Client: The target is a MoaD/ThiS family protein from Candidatus Heimdallarchaeota: MKIFVKVFATLRKKYPEVNDLNPLELDIDKDTTLAQLISKLGFEQEEVRIILVNGHKASLDDIIKEEMSIISLFPAVGGG

The starting binder is a nanobody: EVQLVESGGGLVQAGGSLRLSCAASGFTFRINNMYWYRQAPGKEREWVAAILVGGETNYADSVKGRFTISRDNSKNTVYLQMNSLKPEDTAVYYCNVLVRLSVLRYREYWGQGTQVTVSS

A model of the two together, with the target as the first chain:
Amino acid sequence: MKIFVKVFATLRKKYPEVNDLNPLELDIDKDTTLAQLISKLGFEQEEVRIILVNGHKASLDDIIKEEMSIISLFPAVGGG
Amino acid sequence: EVQLVESGGGLVQAGGSLRLSCAASGFTFRINNMYWYRQAPGKEREWVAAILVGGETNYADSVKGRFTISRDNSKNTVYLQMNSLKPEDTAVYYCNVLVRLSVLRYREYWGQGTQVTVSS
């Protein structure tokens, strides 16, 4: 299953080639939870405060169900 | 072609030990994080352990203090040392990697798995 991941603010330290127009492109197992995705990208769960799936807020236990989904990851504010 | 081949599974009595191996090929092993997962019958696949490029290791709470993940970059192999095994550790164990194919493109790969059965 192909998905796209955008990382914002301090999360871009691990993925410096990511920018507003160039998300990560991942080909992953279709039963992957958002918690598993975050871990596979090398983040700790407390580093990620907000998760959007196709513009809608999602939780760590949610499974990515749709091909070509856009996942946006935002860090904790001020937790820096 | 990326391949992950697990081995070392088997039948063991509770309290015993096993060492799993995952031989990796088809990608640059030393620059990728490596993972172990397991799936018990009728359950969802769960994460067990991770070893990061920098050598940091992380474990699920259920296995902390009993399992040790390690890697040998010269042999392209990741290991899982499992001590003090319990019947609830019975599962198929999978090796896993998210391989960097290019600067922005990644692909997840799984091994075929190796069965671990812990009898009481």

Where do they meet?

Consultant: The binder's CDR3 loop pairs with the target strand from Leu24 to Ile28, while CDR1, CDR2 and nearby framework face target Ser39 to Glu44. Numbering runs sequentially along each chain, without an antibody scheme. All structures and binding effects here are computed, not measured, and may be mistaken.

Client: Binder Asn96 hydrogen-bonds to target Lys40, and binder Arg100 forms a salt bridge with target Glu17. Would methionine in place of Asn96 and threonine in place of Arg100 help or hurt?

Consultant: Hurt badly, by prediction. No reliable pose emerges, perhaps because two polar contacts are disturbed at once.

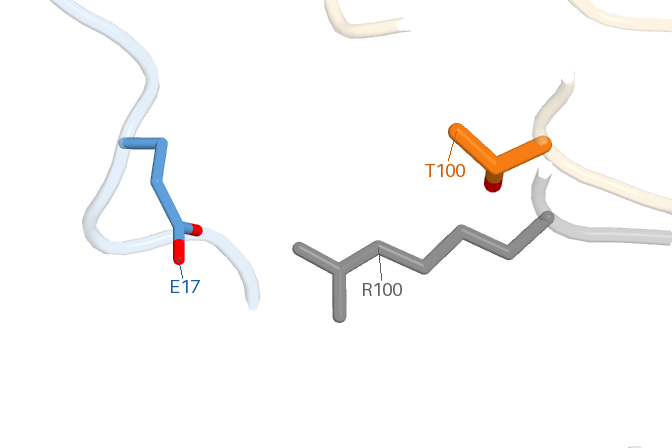
Threonine in place of Arg100, overlaid on the parent's pose near target Glu17, with the old side chain gray, the new orange and the target blue. Each close-up shows one of several predicted models, with close polar atoms joined by dashes; the text counts only contacts that most of the models share.

Client: Binder Arg107 forms a salt bridge with target Asp27. Does histidine in its place, with glutamine in place of Asn96, the partner of target Lys40, weaken or strengthen the grip?

Consultant: Weakens it greatly, the predictions say, leaving the pose uncertain. Mostly neutral histidine may pair poorly with aspartate, and glutamine may overreach the lysine.

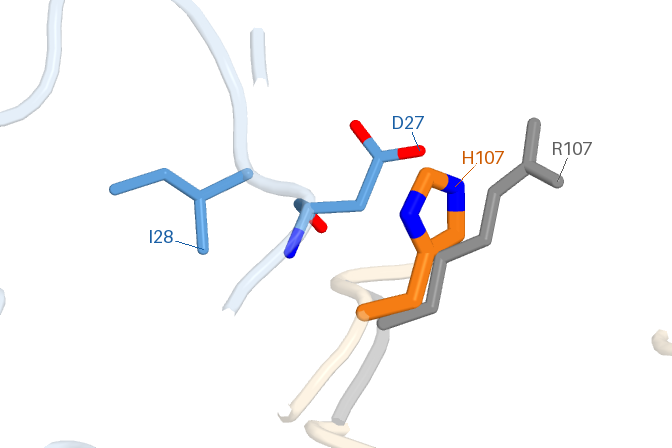
Histidine in place of Arg107, overlaid on the parent's pose near target Asp27 and Ile28.

Client: Binder Tyr35 contacts target Ser39 and Lys40; binder Tyr106 lies against target Tyr15, Leu24 and Leu26. Does leucine in place of Tyr35, with aspartate in place of Tyr106, enhance binding?

Consultant: No, it reduces predicted binding. The mutant has no dependable pose; a charge beside that largely hydrophobic patch may be costly.

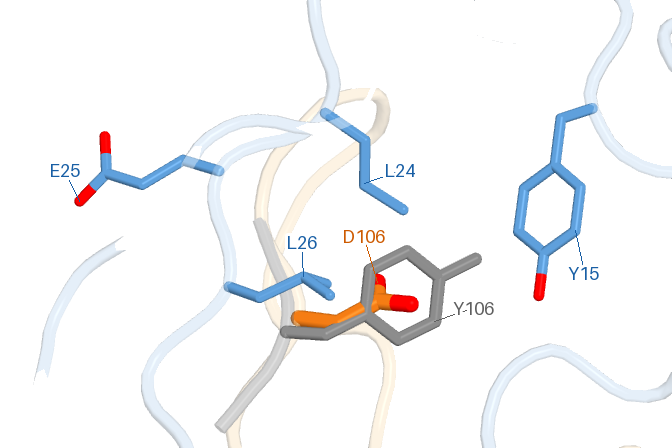
Aspartate in place of Tyr106, near target Tyr15, Leu24 and Leu26.

Client: Binder Leu104 touches target Glu17, Val18 and Asn22; binder Glu108 bonds to the target's Asp27 backbone and Lys40 side chain. What affinity change is expected with glutamate in place of Leu104 and proline in place of Glu108?

Consultant: A large predicted decrease, with no settled pose. Proline lacks the backbone NH used in strand pairing, and the new glutamate may repel target Glu17.

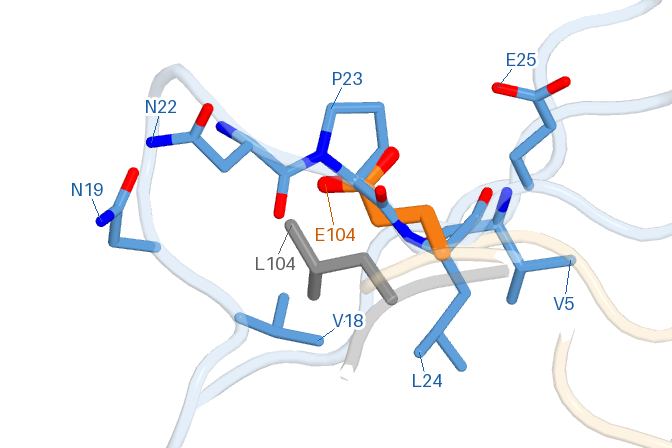
Glutamate in place of Leu104, overlaid on the parent's pose near target Val18, Asn22 and Glu25.

Client: Binder Ile31 has no consistent contact, while the backbone of binder Tyr106 bonds to target Glu25 and Asp27. Do leucine in place of Ile31 and proline in place of Tyr106 give the target a stronger partner?

Consultant: No, a much weaker one is predicted. Its placement is unresolved, plausibly because proline interrupts the strand pairing.

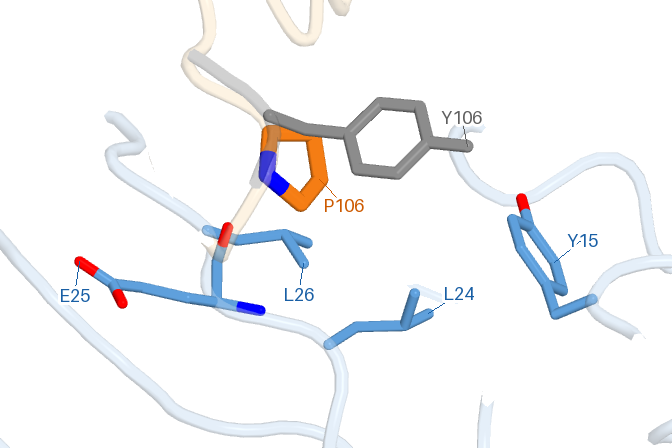
Proline in place of Tyr106, overlaid on the parent's pose near target Tyr15, Glu25 and Leu26.

Client: Would histidine in place of Val103, which rests on target Glu17, and valine in place of Tyr106, on the target strand, help or hurt?

Consultant: Hurt severely, as modelled. Without a trustworthy pose, the contacts cannot say why.

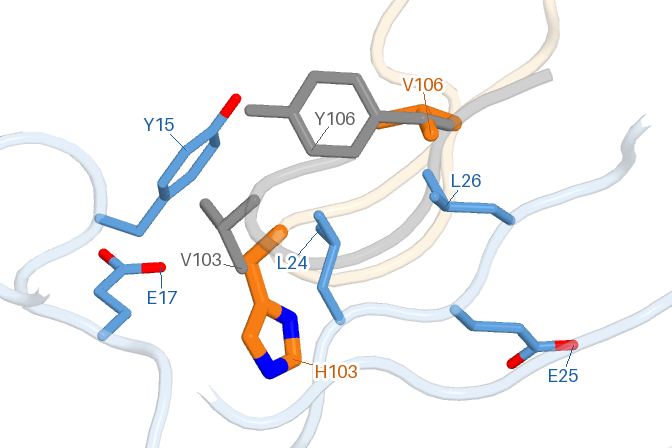
Valine in place of Tyr106 and histidine in place of Val103, near target Tyr15, Glu17 and Leu26.

Client: Binder Asn33 only grazes target Gly42. Does leucine in its place, plus leucine in place of Val103 beside target Glu17, weaken or strengthen the grip?

Consultant: Weakens it sharply, by prediction, and no clear pose remains. The extra hydrophobic bulk may fit poorly at either position.

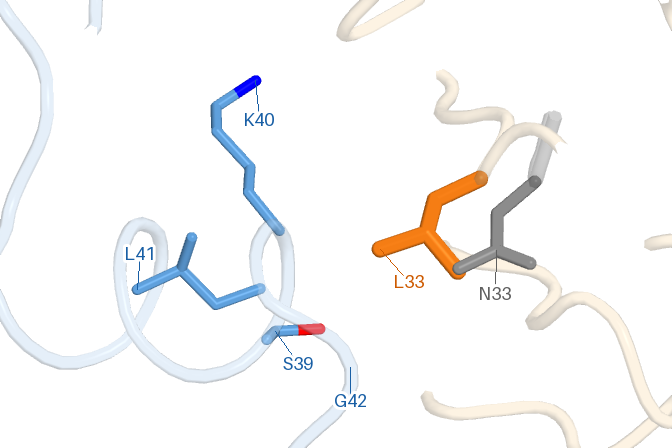
Leucine in place of Asn33, near target Lys40 and Gly42.

Client: Does tyrosine in place of both Val103, beside target Glu17, and Glu108, salt-bridged to target Lys40, enhance binding?

Consultant: No, computed binding falls steeply. The binder cannot be placed reliably; losing the charge that complements target Lys40 may contribute.

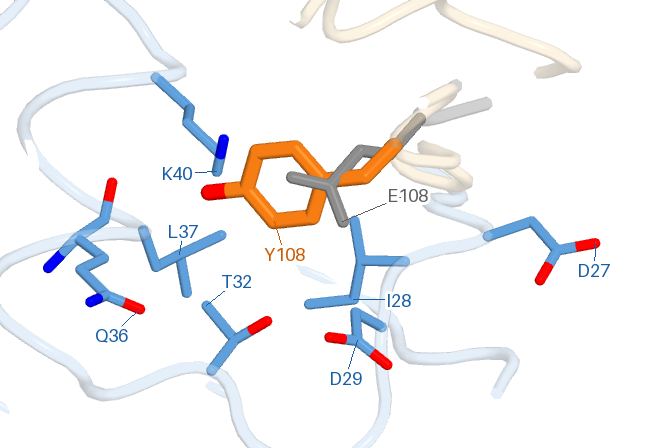
Tyrosine in place of Glu108, overlaid on the parent's pose near target Asp27, Ile28 and Lys40.

Client: Binder Val99 has no lasting target contact. What affinity change is expected from alanine in its place, with lysine in place of Arg107, the partner of target Asp27?

Consultant: A predicted increase, so this mutant becomes the parent sequence. Lysine keeps the salt bridge, and binder Leu98 gains contact with target Leu26, although binder Arg100 loses its bridge to target Glu17. The loop may settle better, but neither substitution can be credited alone.

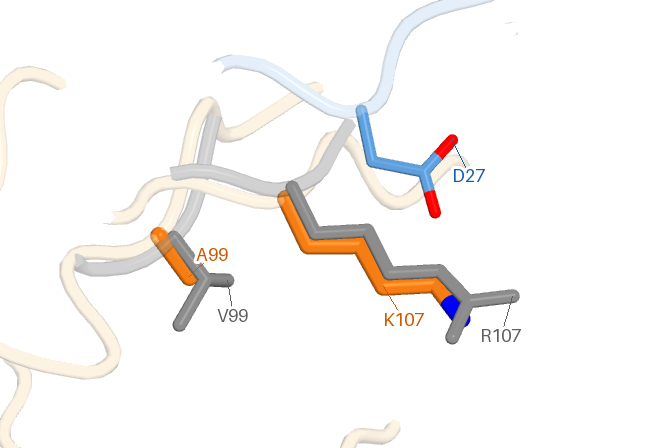
Lysine in place of Arg107 and alanine in place of Val99, with target Asp27.

Client: Binder Tyr35 now hydrogen-bonds to the backbone of target Ser39 and Lys40, and binder Asn58 brushes target Glu44. Do phenylalanine in place of Tyr35 and tyrosine in place of Asn58 make a stronger partner than the parent sequence?

Consultant: No, a weaker one, as modelled. Binder Phe35 keeps the packing without the hydrogen bonds, and binder Tyr58 bonds to target Glu44. That gain apparently fails to offset the pair's costs.

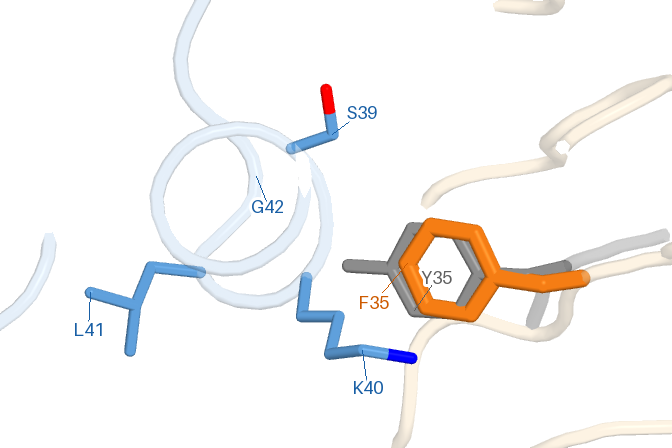
Phenylalanine in place of Tyr35, near target Ser39 and Lys40.

Client: Would tryptophan in place of Tyr35, against target Ser39 and Lys40, and aspartate in place of Arg105, against target Glu25, help or hurt?

Consultant: Hurt greatly, the predictions say, with no convincing pose. Tryptophan may crowd the target helix, and aspartate may repel the glutamate.

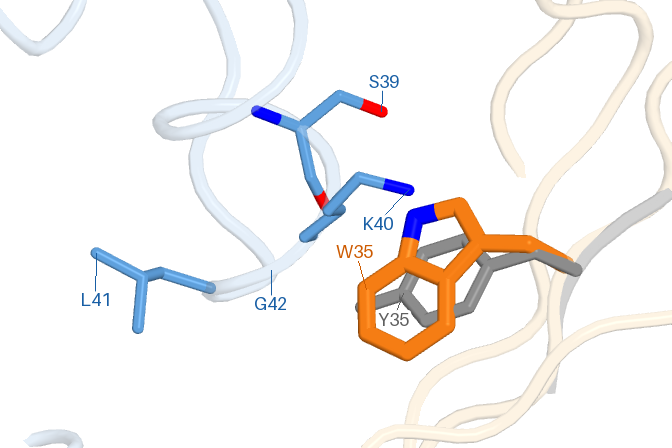
Tryptophan in place of Tyr35, overlaid on the parent's pose near target Ser39 and Lys40.

Client: Binder Glu56 sits near the similarly charged target Glu44, which binder Asn58 scarcely reaches. Do arginine in place of Glu56 and glutamine in place of Asn58 weaken or strengthen the grip?

Consultant: Strengthen it, by prediction, and both join the parent sequence. The arginine forms a salt bridge with target Glu44, and the glutamine hydrogen-bonds to it. Attraction replacing repulsion and a longer reach probably explain the gain, in unknown shares.

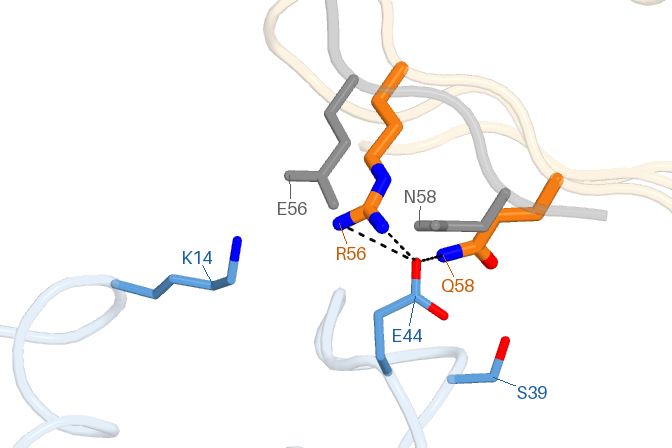
Arginine in place of Glu56 and glutamine in place of Asn58, near target Lys14, Ser39 and Glu44.

Client: Binder Val103 and Leu104 together cover target Glu17, Val18 and Asn22. Does proline in place of each enhance binding?

Consultant: No, it greatly reduces modelled binding. Binder Pro103 still touches target Glu17, and binder Tyr106 gains a hydrogen bond there. Binder Pro104 keeps a backbone bond to target Glu25 but loses all the leucine's loop contacts, a likely cost.

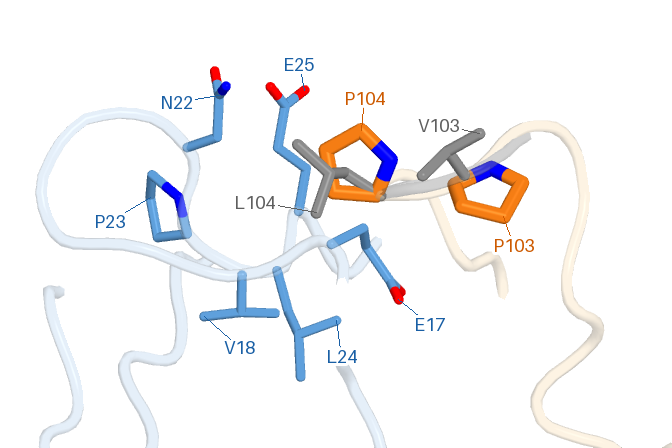
Proline in place of Val103 and Leu104, near target Glu17, Val18, Asn22 and Glu25.

Client: Binder Tyr35 bonds to target Ser39 and Lys40, and binder Tyr106 covers target Tyr15, Leu24 and Leu26. What affinity change is expected with histidine in place of Tyr35 and asparagine in place of Tyr106?

Consultant: A predicted increase, and both are carried forward. Binder His35 keeps the packing without the hydrogen bonds; binder Asn106 keeps the strand pairing and contact with target Leu26. Binder Lys107 loses its salt bridge, and binder Arg105 its packing. However, binder Asn33, Leu52 and Gln58 gain contacts with target Lys40, Gly42 and Ser39, respectively, so the smaller pair may let the nanobody seat better.

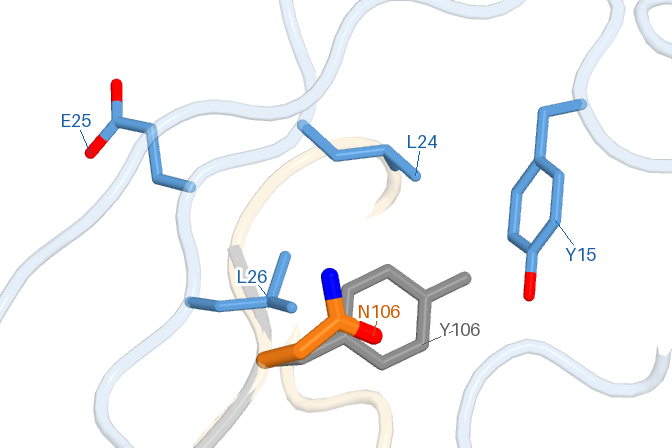
Asparagine in place of Tyr106, near target Tyr15, Leu24 and Leu26.

Client: Binder Arg56 now only skims target Glu44. Would glutamate in its place, with leucine in place of Val103 on target Glu17, help or hurt?

Consultant: Hurt badly, as computed. Leucine keeps the valine's contact, but glutamate brings negative charge back beside target Glu44, and binder Gln58 loses its bond there. Repulsion is a plausible contributor.

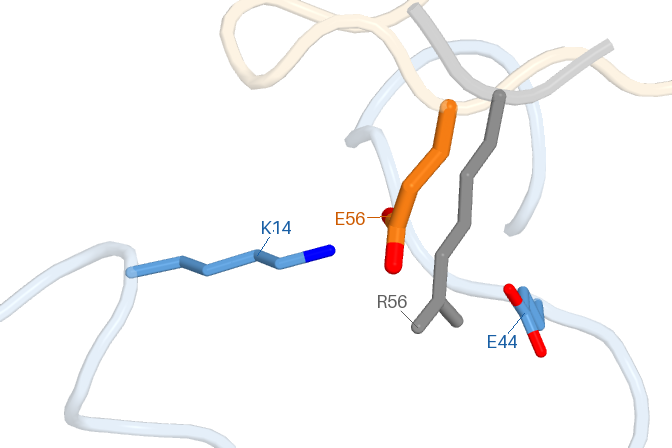
Glutamate in place of Arg56, near target Lys14 and Glu44.

Client: Does tyrosine in place of Leu52, which rests on target Gly42, again with leucine in place of Val103 on target Glu17, weaken or strengthen the grip?

Consultant: Weakens it, by prediction. Both contacts persist and the tyrosine bonds to target Ser39, but binder Gln58 loses its bonds to target Ser39 and Phe43, and binder Asn33 its bond to target Lys40. The ring may displace its neighbors.

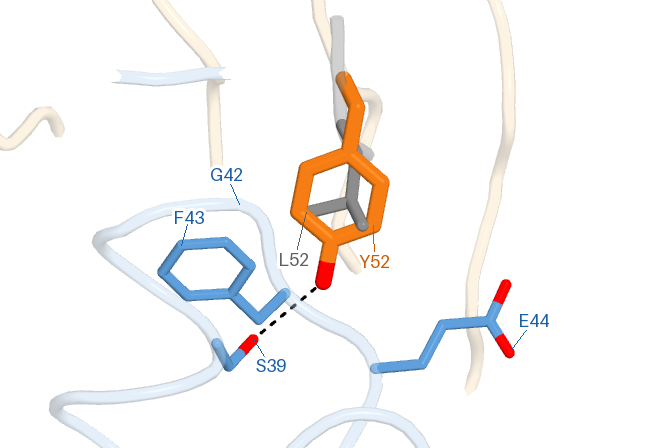
Tyrosine in place of Leu52, near target Ser39, Gly42 and Phe43.

Client: Binder Asn106 and Glu108 pair with the target strand, and the glutamate also bridges to target Lys40. Does histidine in place of Asn106, with leucine in place of Glu108, enhance binding?

Consultant: No, predicted binding drops sharply. Histidine keeps the asparagine's contacts. Leucine lies against target Lys40 but loses the salt bridge and a bond to the target's Asp29 backbone, losses that probably contribute.

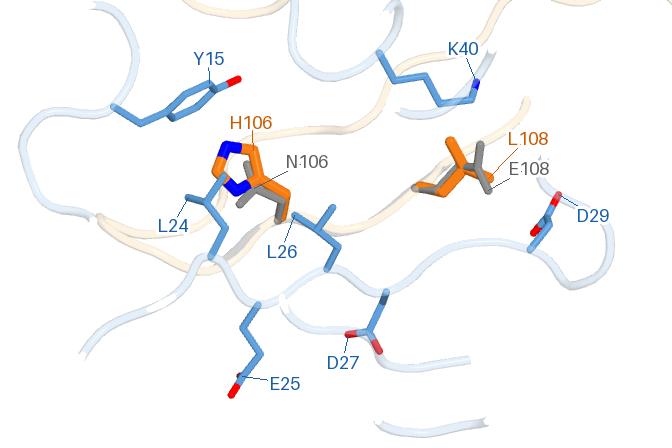
Leucine in place of Glu108 and histidine in place of Asn106, near target Leu26, Asp29 and Lys40.

Client: Binder Gln58 bonds to target Ser39, Phe43 and Glu44, and binder Lys107 touches target Asp27. What affinity change is expected with serine in place of Gln58 and arginine in place of Lys107?

Consultant: A large predicted decrease. Arginine restores the salt bridge to target Asp27, but serine seems too short to reach any of the glutamine's partners.

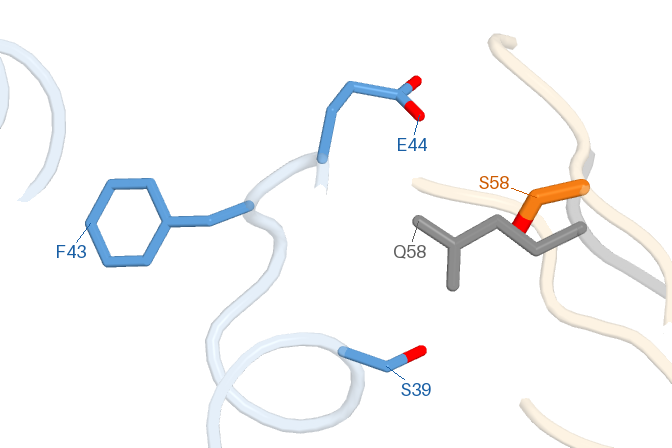
Serine in place of Gln58, near target Ser39, Phe43 and Glu44.

Client: Binder Asn33 bonds to the target's Lys40 backbone. Does leucine in its place, with tryptophan in place of Val103 on target Glu17, make a stronger partner than the parent sequence?

Consultant: No, a far weaker one, as modelled. Tryptophan keeps the valine's contact, but leucine merely brushes the target, and binder Gln58 loses its bonds to target Ser39 and Glu44. The polar network may loosen as a whole.

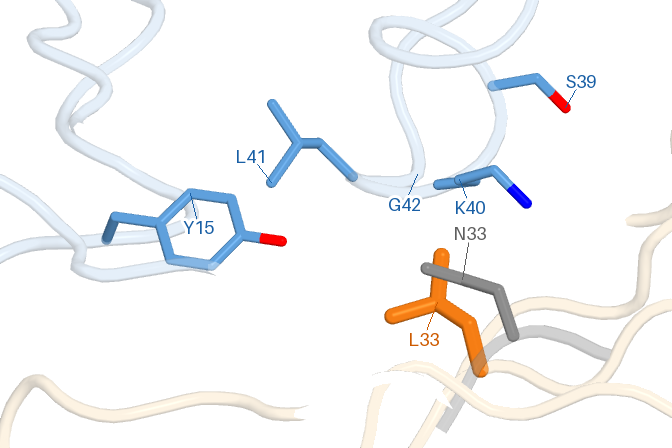
Leucine in place of Asn33, near target Tyr15, Lys40 and Gly42.

Client: Which design comes out best overall?

Consultant: The one carrying His35, Arg56, Gln58, Ala99, Asn106 and Lys107. Its interface is modelled with confidence, and it is predicted to bind far better than the starting nanobody: EVQLVESGGGLVQAGGSLRLSCAASGFTFRINNMHWYRQAPGKEREWVAAILVGGRTQYADSVKGRFTISRDNSKNTVYLQMNSLKPEDTAVYYCNVLARLSVLRNKEYWGQGTQVTVSS

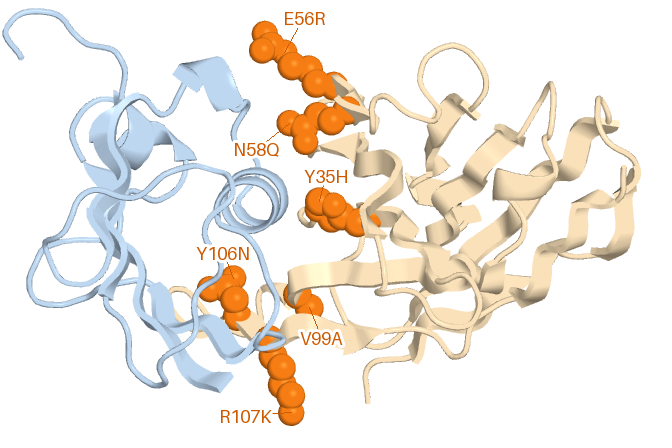
The final complex, with the target pale blue, the binder pale orange and side chains that differ from the start as orange spheres.

Client: What does this target want from a binder?

Consultant: The predictions favor a CDR3 whose backbone pairs with target Glu25 and Asp27 through binder positions 104, 106 and 108. They favor leucine at 104 to cover the target loop, compact asparagine at 106 alongside histidine at 35, and lysine at 107 alongside alanine at 99.

Target Lys40 is a hub, met by the charge of binder Glu108, hydrogen bonds from binder Asn33, Tyr37 and Asn96, and packing from binder His35 and Leu98. Near target Glu44, the favored binder has arginine at 56, a long polar glutamine at 58 and leucine at 52.

Because substitutions come in pairs, each single-position preference is an inference. With that caution, the predictions favor a binder that avoids proline in the paired strand, acidic residues at 56 and 104 to 106, extra bulk at 52 or 103, and hydrophobic replacements at 33, 96 or 108.